# Reshaping a nanobody against the UPF0102 protein F8C82_14500

The surface covered by this nanobody consisted of a helix near the target's N-terminus and a neighbouring strand near its C-terminus. The target was the UPF0102 protein F8C82_14500 from Flavobacteriia, possibly just one domain of it. Every structure and binding effect described here was a computational prediction, not a measurement.

Target sequence: MKNTKQNIGSEGENLAATHLKSLGYEIIGRNLRIKNDELDILAKDGEMLVFVEVKTRVSDTYGVPEDFVNYQKEQHMIRFAENYIFENDWRGESRFDIVAVHYQGRNTVLRHIVDAFYPSA

Starting nanobody (VHH, 122 residues): EVQLQASGGGFVQPGGSLRLSCAASGATDNVPATGWFRQAPGKEREFVSAIPWKSPNKHYYADSVKGRFTISRDNSKNTVYLQMNSLRAEDTATYYCAWYGPLSSDLFRFYWGQGTQVTVSS

Structure prediction before any mutation:
């Protein structure tokens, strides 16, 4: 298994998608782009549309990764979601999640931050 | 620390069957093995099948293996099985079992076993 930054990022997205599937989410798309905005994973949790950003980190230490606690909202995700909802006439509920993947040698720690931020009105 | 031992790989002709098993040992109380992944040379590790911790009666499969593979789990033995039928050349890969579960309300961990090689060729 390659451990370059690019390969780790792609594997991180695969692990995040696997996590979401294990929760019963339907994966609608991955690596989506509208204009200049990107989204890592688009999913549904029942009737809820979920916009997911995947963050990947590598560490030499084992333990709970403290980096995962301070994620800030991402304007590009908000713009993507606004455009997606408009283009598809989505009338249901939606939310923003962050999935942080931290590699620790042979172990991988994942934090799923449900409803990680809320767009301003 | 959880240790996972995957076994049951081998060489098989297209259309054949294999049964993989993965036994967990070490500090395994309340930490069941949850799924299977595979990696072919030069490709990313991909999802094969899982039993979700929140809905253990639901079994999930990658589209490429639906109808051919069956996952099962024996909680009393901390063992996960993957029955692979109607094998194809594209199923050739190293198969990894993974324990995957919550550490807290929003923190989860993948524990990976040693892989077992499955080779499907005529």
């Amino acid at each position: 298994m390659k451990n370059t930054k690019q390969n780790i990022g792609s594997e991180g997205e695969n692990l995040a998608a696997t996590h979401l599937k294990s929760l019963g989410y339907e994966i609608i798309g991955r690596n989506l782009r509208i204009k200049n905005d990107e989204l890592d994973i688009l999913a549904k949790d029942g009737e809820m549309l979920v916009f997911v950003e995947v963050k990947t980190r590598v560490s030499d230490t084992y333990g709970v990764p403290e980096d995962f606690v301070n994620y800030q909202k991402e304007q590009h995700m908000i713009r993507f979601a606004e455009n997606y909802i408009f283009e598809n006439d989505w009338r249901g509920e939606s939310r923003f999640d962050i999935v942080a993947v931290h590699y620790q040698g042979r172990n991988t720690v994942l934090r799923h931050i449900v409803d990680a931020f809320y767009p301003s009105a | 620390e959880v240790q996972l031992q995957a076994s049951g790989g081998g060489f098989v002709q297209p259309g054949g069957s294999l049964r993989l098993s993965c036994a967990a040992s070490g500090a395994t109380d309340n930490v069941p093995a949850t799924g299977w992944f595979r990696q072919a040379p030069g490709k990313e590790r991909e999802f094969v099948s899982a039993i979700p911790w929140k809905s253990p009666n639901k079994h999930y499969y990658a589209d490429s293996v639906k109808g051919r593979f069956t996952i099962s789990r024996d909680n009393s033995k901390n063992t996960v099985y993957l029955q692979m039928n109607s094998l194809r050349a594209e199923d050739t890969a190293t198969y990894y079992c993974a324990w995957y579960g919550p550490l807290s309300s929003d923190l989860f961990r993948f524990y990976w076993g040693q892989g077992t090689q499955v080779t499907v060729s005529s």

Numbering runs sequentially along each chain and follows no antibody scheme. Each round made one change to the incumbent, meaning the best design up to that point.

## Round 1: P32L

P32L replaced a proline in the binder's CDR1. The starting design could not be placed reliably on the target, so that proline had no contacts to assign. Following P32L, the target was predicted to be bound far better than by the starting design, and the variant became the incumbent.

The complex now had a defined arrangement, with L32 resting against L23 of the target helix. This hydrophobic pairing probably helped, although removing proline's backbone restriction may also have mattered.

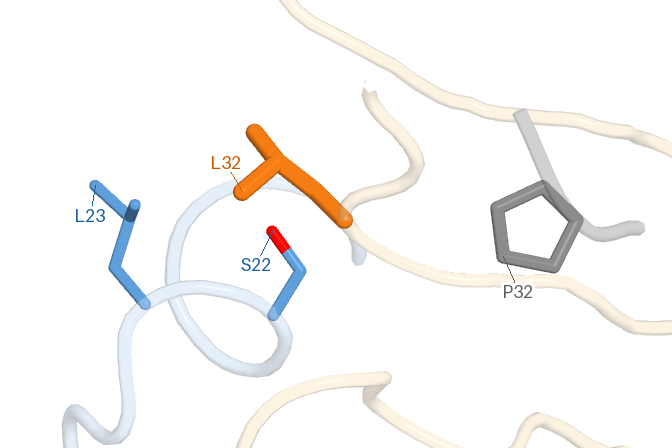
P32L near target S22 and L23, with the old binder laid onto the new pose, the old side chain gray, the new one orange and target residues blue. Only one of the repeated predictions is pictured each time, with dashes for its possible hydrogen bonds; a bond that most other predictions lack is treated as absent in the text.

## Round 2: F108V

F108V shortened a CDR3 side chain that lay against target H19 and L110, at a position whose backbone hydrogen-bonded to that of L110. With F108V on the binder, predicted binding fell far below the incumbent's, and F108 stayed.

The variant had no reliable placement. Valine was probably too short to reach from the target's strand across to its helix.

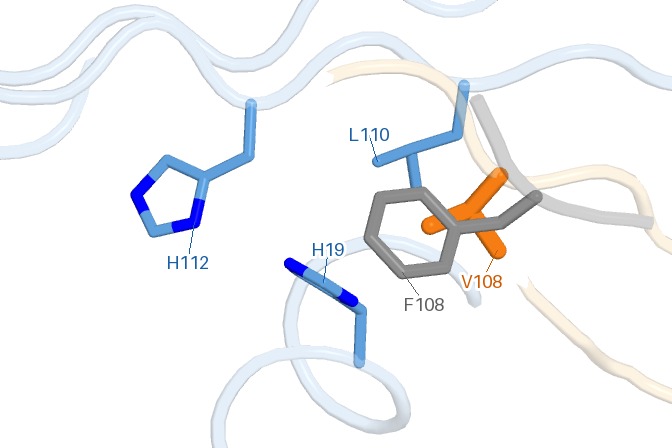
F108V beside target H19, L110 and H112.

## Round 3: F110L

F110L altered another CDR3 phenylalanine, which touched target L15, T18 and T108 and paired with the T108 backbone. In the prediction, the F110L variant looked like a far worse binder than the incumbent, and it was dropped.

No dependable complex emerged. Leucine kept the position hydrophobic, so the site seemed to need the size or flat shape of the ring.

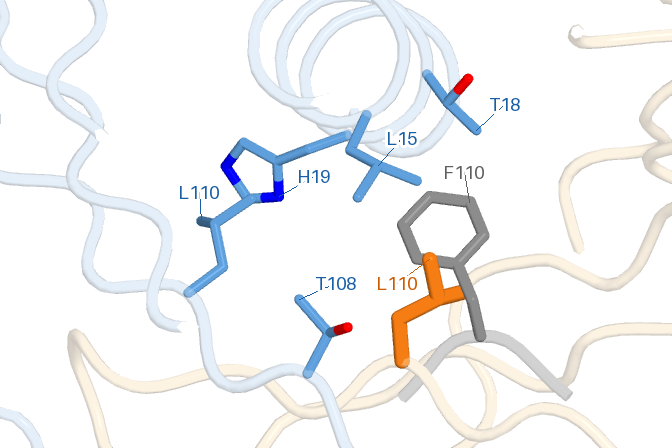
F110L among target L15, T18, H19, T108 and L110.

## Round 4: F108L

F108L put leucine in place of the binder ring that spanned target H19 and L110. Following this change, the target was expected to be bound less well than by the incumbent, which was kept.

L108 still packed and paired backbones with target L110, but no longer reached H19. Binder D106 lost its backbone hydrogen bond to target H112, while binder L103 gained contact with target V109. Leucine apparently served the strand but left the helix poorly covered.

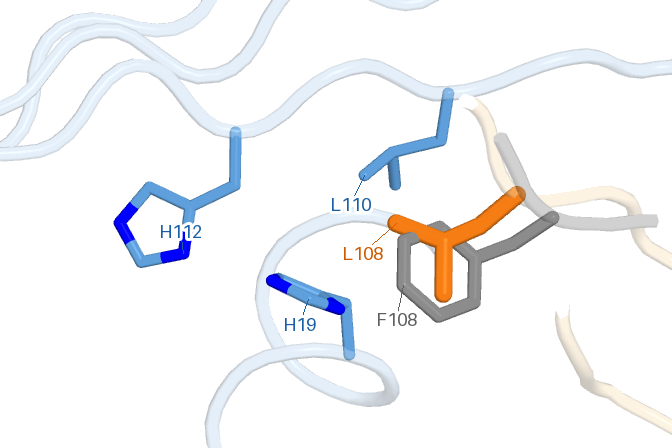
F108L with target H19, L110 and H112.

## Round 5: P52Y

P52Y enlarged a CDR2 residue that only grazed target K21 and S22. With P52Y on the binder, computed binding rose above the incumbent's, and the change was carried forward.

Y52 settled against T18, K21 and S22 on the target helix, although binder Y60 lost its contact with K21. The longer side chain probably filled space that proline had left open.

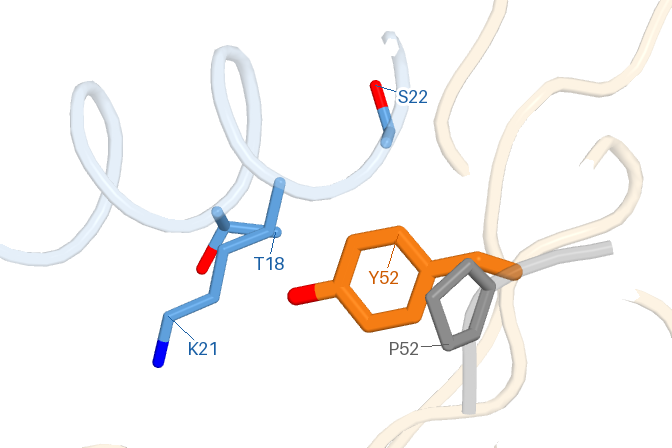
P52Y beside target T18, K21 and S22.

## Round 6: D106E

D106E lengthened an acidic CDR3 residue that leaned on target R111, formed a salt bridge with it, and paired with the backbone of target H112. As modelled, the D106E variant looked like neither a better nor a worse binder, so the incumbent stayed.

E106 kept the salt bridge and backbone bond but not the packing on R111. The extra reach seemed to offer nothing useful.

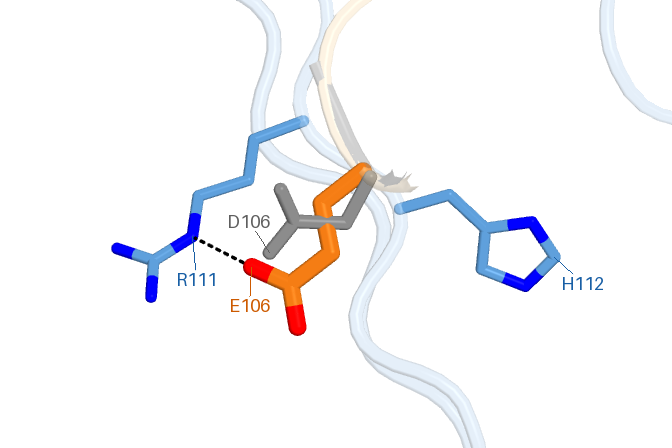
D106E next to target R111 and H112.

## Round 7: Y100H

Y100H exchanged a CDR3 tyrosine that sat against target H19 and hydrogen-bonded to it. Following Y100H, the target was predicted to be bound better than by the incumbent, and this variant took over.

H100 made the same kinds of contact with H19, so the contacts did not explain the gain. The smaller polar ring may simply have fitted more comfortably.

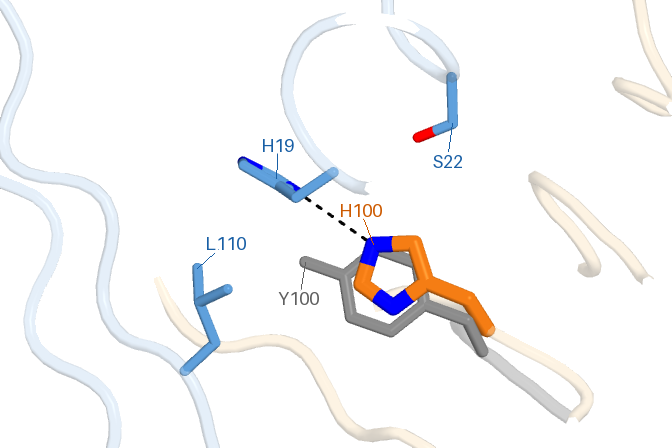
Y100H with target H19, S22 and L110.

## Round 8: Y52L

Y52L removed the CDR2 ring, which at this stage rested on target K21 and S22. With Y52L on the binder, predicted binding was about level with the incumbent's, and Y52 was retained.

L52 touched the same residues. Elsewhere, binder F110 reached target H19, binder W112 paired with the backbone of target R106, and binder E44 stopped packing on target E11. Position 52 appeared to need enough bulk to meet the helix, whether aromatic or not.

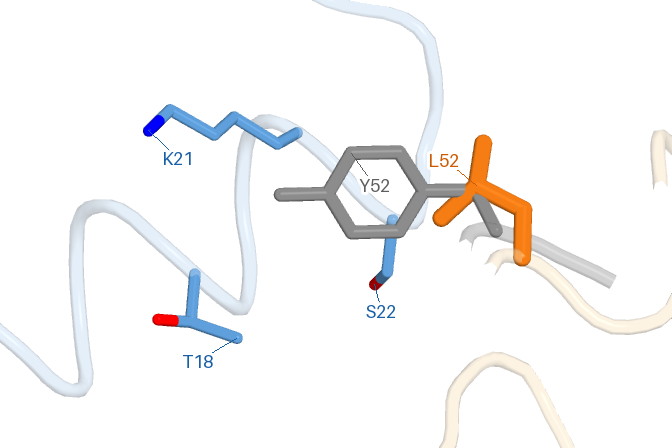
Y52L near target T18, K21 and S22.

## Round 9: D106G

D106G deleted the binder side chain that packed and formed a salt bridge with target R111. The D106G variant was predicted to bind about as well as the incumbent, and it was not adopted.

G106 kept only the backbone bond to target H112. Binder Y111 gained contact with target N107, and binder W112 a backbone bond with target R106. Either the salt bridge contributed little or these additions offset its loss.

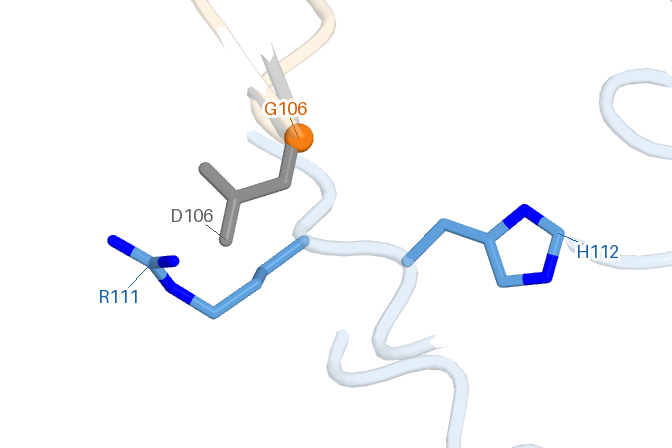
D106G beside target R111 and H112.

## Round 10: N30G

N30G changed a CDR1 asparagine that had no consistent contact with the target. Following N30G, the target was expected to be bound about as well as by the incumbent, which stayed in place.

G30 made no lasting contact either. This position probably contributed little to the interface, and the loop seemed to tolerate the added flexibility.

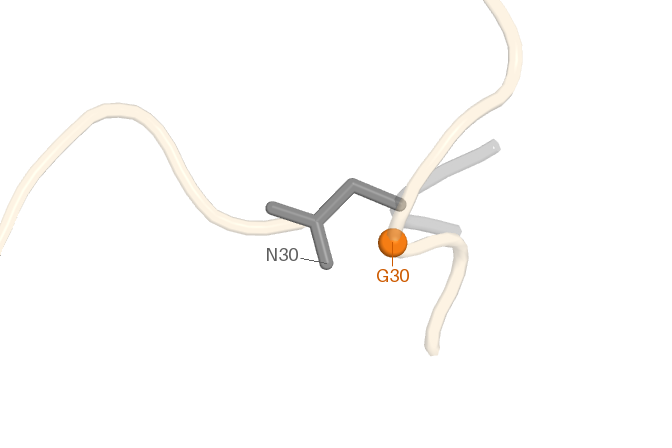
N30G, with no target residue close enough to be drawn.

## Round 11: D106E

D106E was tried again, now alongside H100, with binder D106 still engaging target R111 and the H112 backbone. With D106E on the binder, computed binding was essentially flat against the incumbent, and aspartate remained.

Glutamate again preserved the salt bridge and backbone bond while giving up the packing on R111. The two acids looked interchangeable in both backgrounds.

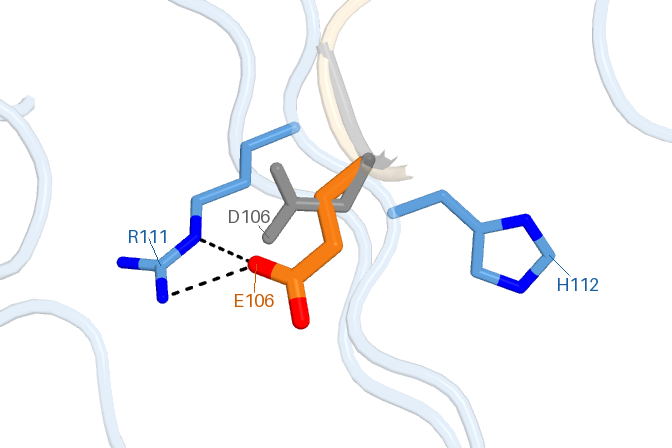
D106E with target R111 and H112.

## Round 12: F108M

F108M substituted a flexible chain for the binder ring, which by now touched target H112 as well as H19 and L110. In the model, the F108M variant looked like a worse binder than the incumbent, and it was discarded.

M108 kept H19, L110 and the backbone bond but lost H112. Binder D106 lost its packing on target R111 and its bond to H112, and binder E44 its packing on target E11. Binder L107 gained contact with target V109, and binder W112 gained hydrogen bonding to target R106. The rigid ring may have been needed to steady the H112 end of the pairing.

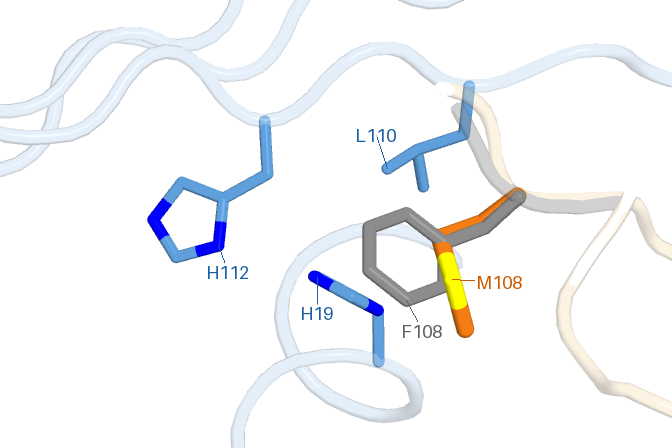
F108M among target H19, L110 and H112.

## Round 13: F110Q

F110Q introduced a polar amide where the binder's ring covered target L15, T18 and T108. Following F110Q, the target was predicted to be bound far worse than by the incumbent, so F110 stayed.

The variant could not be positioned with confidence. Glutamine probably supplied too little nonpolar surface, and burying its amide without hydrogen-bond partners would have been costly.

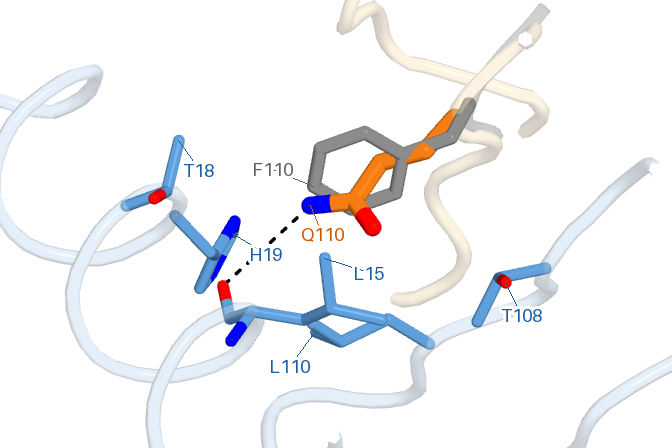
F110Q near target L15, T18, H19, T108 and L110.

## Round 14: D106Q

D106Q neutralized the binder residue that formed the salt bridge with target R111. With D106Q on the binder, predicted binding stayed close to the incumbent's, and the change was not kept.

Q106 held only the backbone bond to target H112, and binder E44 no longer packed on target E11. Together with the glycine result, this suggested that the charge was dispensable, as is common for surface salt bridges competing with water.

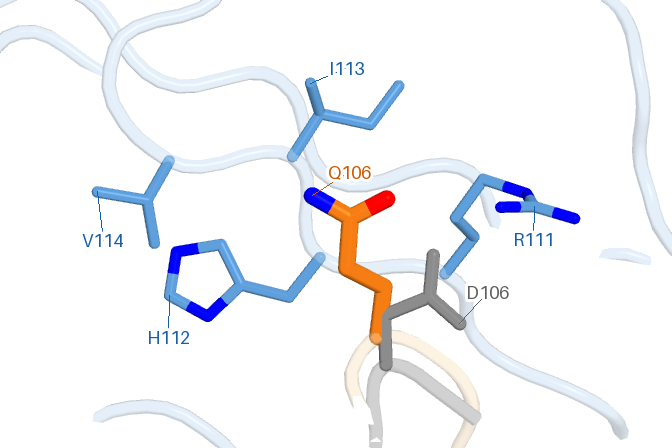
D106Q with target R111, H112, I113 and V114.

## Round 15: F110G

F110G stripped away the whole binder side chain that lay on target L15, T18 and T108. Computationally, the F110G variant looked like a far worse binder than the incumbent, and it was rejected.

Again no trustworthy pose resulted. Glycine could in principle still pair with the T108 backbone, but the leucine, glutamine and glycine results together suggested that the arrangement depended on the ring's packing.

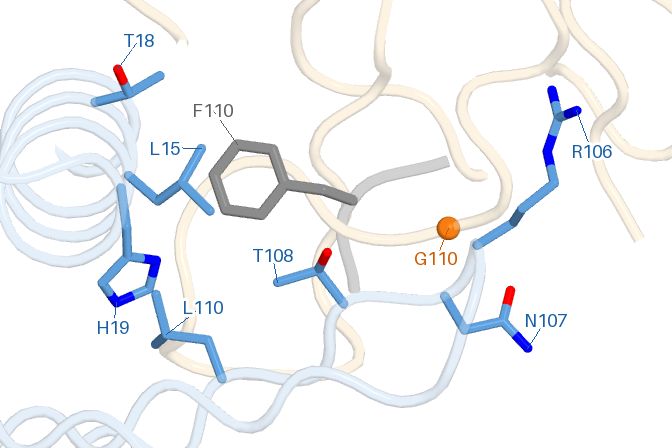
F110G, with the variant laid onto the earlier design's pose, near target residues including L15, T18, H19 and T108.

## Round 16: R109V

R109V replaced a CDR3 arginine that merely brushed target N107, T108 and V109. Following R109V, the target was predicted to be bound better than by the incumbent, and the variant replaced it.

The new valine only skimmed target N107 and T108, but binder L107 now packed on target V109 and binder Y111 on target N107. Beta-branched residues favor extended backbones, so valine may have steadied this stretch for its neighbours. Removing a positive charge near the target's arginines could also have helped.

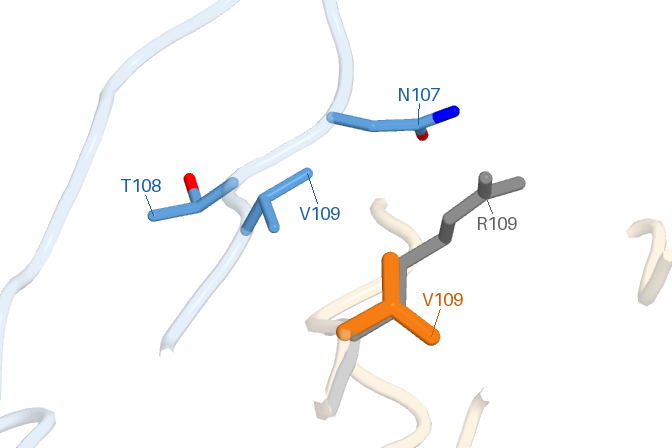
Binder R109V beside target N107, T108 and V109.

## Round 17: F108Y

F108Y added a hydroxyl to the binder ring seated against target H19, L110 and H112. With F108Y on the binder, modelled binding roughly matched the incumbent's, and phenylalanine was kept.

Y108 preserved all those contacts and the backbone bond to L110, although binder L107 lost touch with target V109. Set against valine, leucine and methionine, this pointed to the aromatic ring as the important feature.

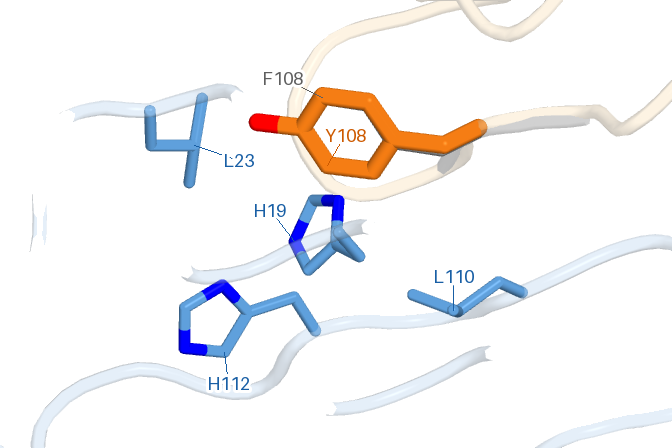
F108Y with target H19, L23, L110 and H112.

## Round 18: D106G

D106G was repeated in the design carrying R109V, where binder D106 still packed and paired charges with target R111. In the prediction, the D106G variant looked like neither a stronger nor a weaker binder, and the incumbent stood.

The backbone bond to target H112 survived, while binder L107 lost its contact with target V109. No new contacts compensated this time, which strengthened the inference that the side chain at 106 mattered little.

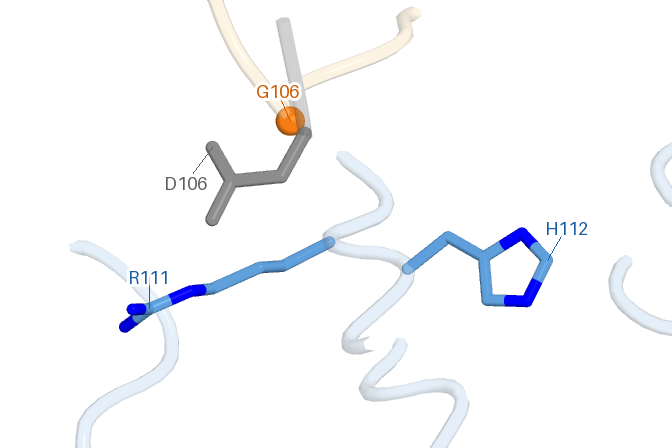
D106G near target R111 and H112.

## The best design and what the target favored

The best design came from round 16 and carried P32L, P52Y, Y100H and R109V. It was predicted to bind far better than the start, with a confidently modelled interface.

Final sequence: EVQLQASGGGFVQPGGSLRLSCAASGATDNVLATGWFRQAPGKEREFVSAIYWKSPNKHYYADSVKGRFTISRDNSKNTVYLQMNSLRAEDTATYYCAWHGPLSSDLFVFYWGQGTQVTVSS

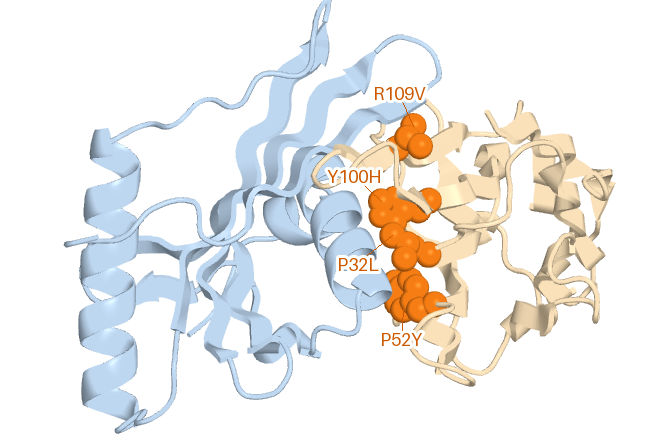
The whole final complex, with the target pale blue, the binder pale orange and the side chains that differ from the start as orange spheres.

The predictions favored a CDR3 that ran alongside the target strand, with the backbones of binder positions 106, 108 and 110 hydrogen-bonded to target H112, L110 and T108, respectively. From that stretch, aromatic side chains reached across to the helix. Binder position 108 did best with phenylalanine or tyrosine against target H19, L110 and H112. At binder position 110, over target L15 and T18, no replacement tried came close to phenylalanine. Between them, valine was preferred to arginine at 109.

Along the helix, the predictions favored leucine at binder position 32 against target L23, a substantial side chain such as tyrosine or leucine at 52 against target K21 and S22, and histidine over tyrosine at 100 beside target H19. The framework also took part, with binder F37 and W112 on target L15 and binder E44 and R45 at target E11, but those positions were never varied.

The changes to avoid, by these predictions, were those that removed the ring at binder position 108 or 110, even for another hydrophobic residue, and a return to proline at 32 or 52. The substitutions tried at 30 and 106 made little difference, even when they removed the salt bridge to target R111. Above all, the modelled target favored backbone pairing along its strand, anchored by aromatic rings packed against its helix.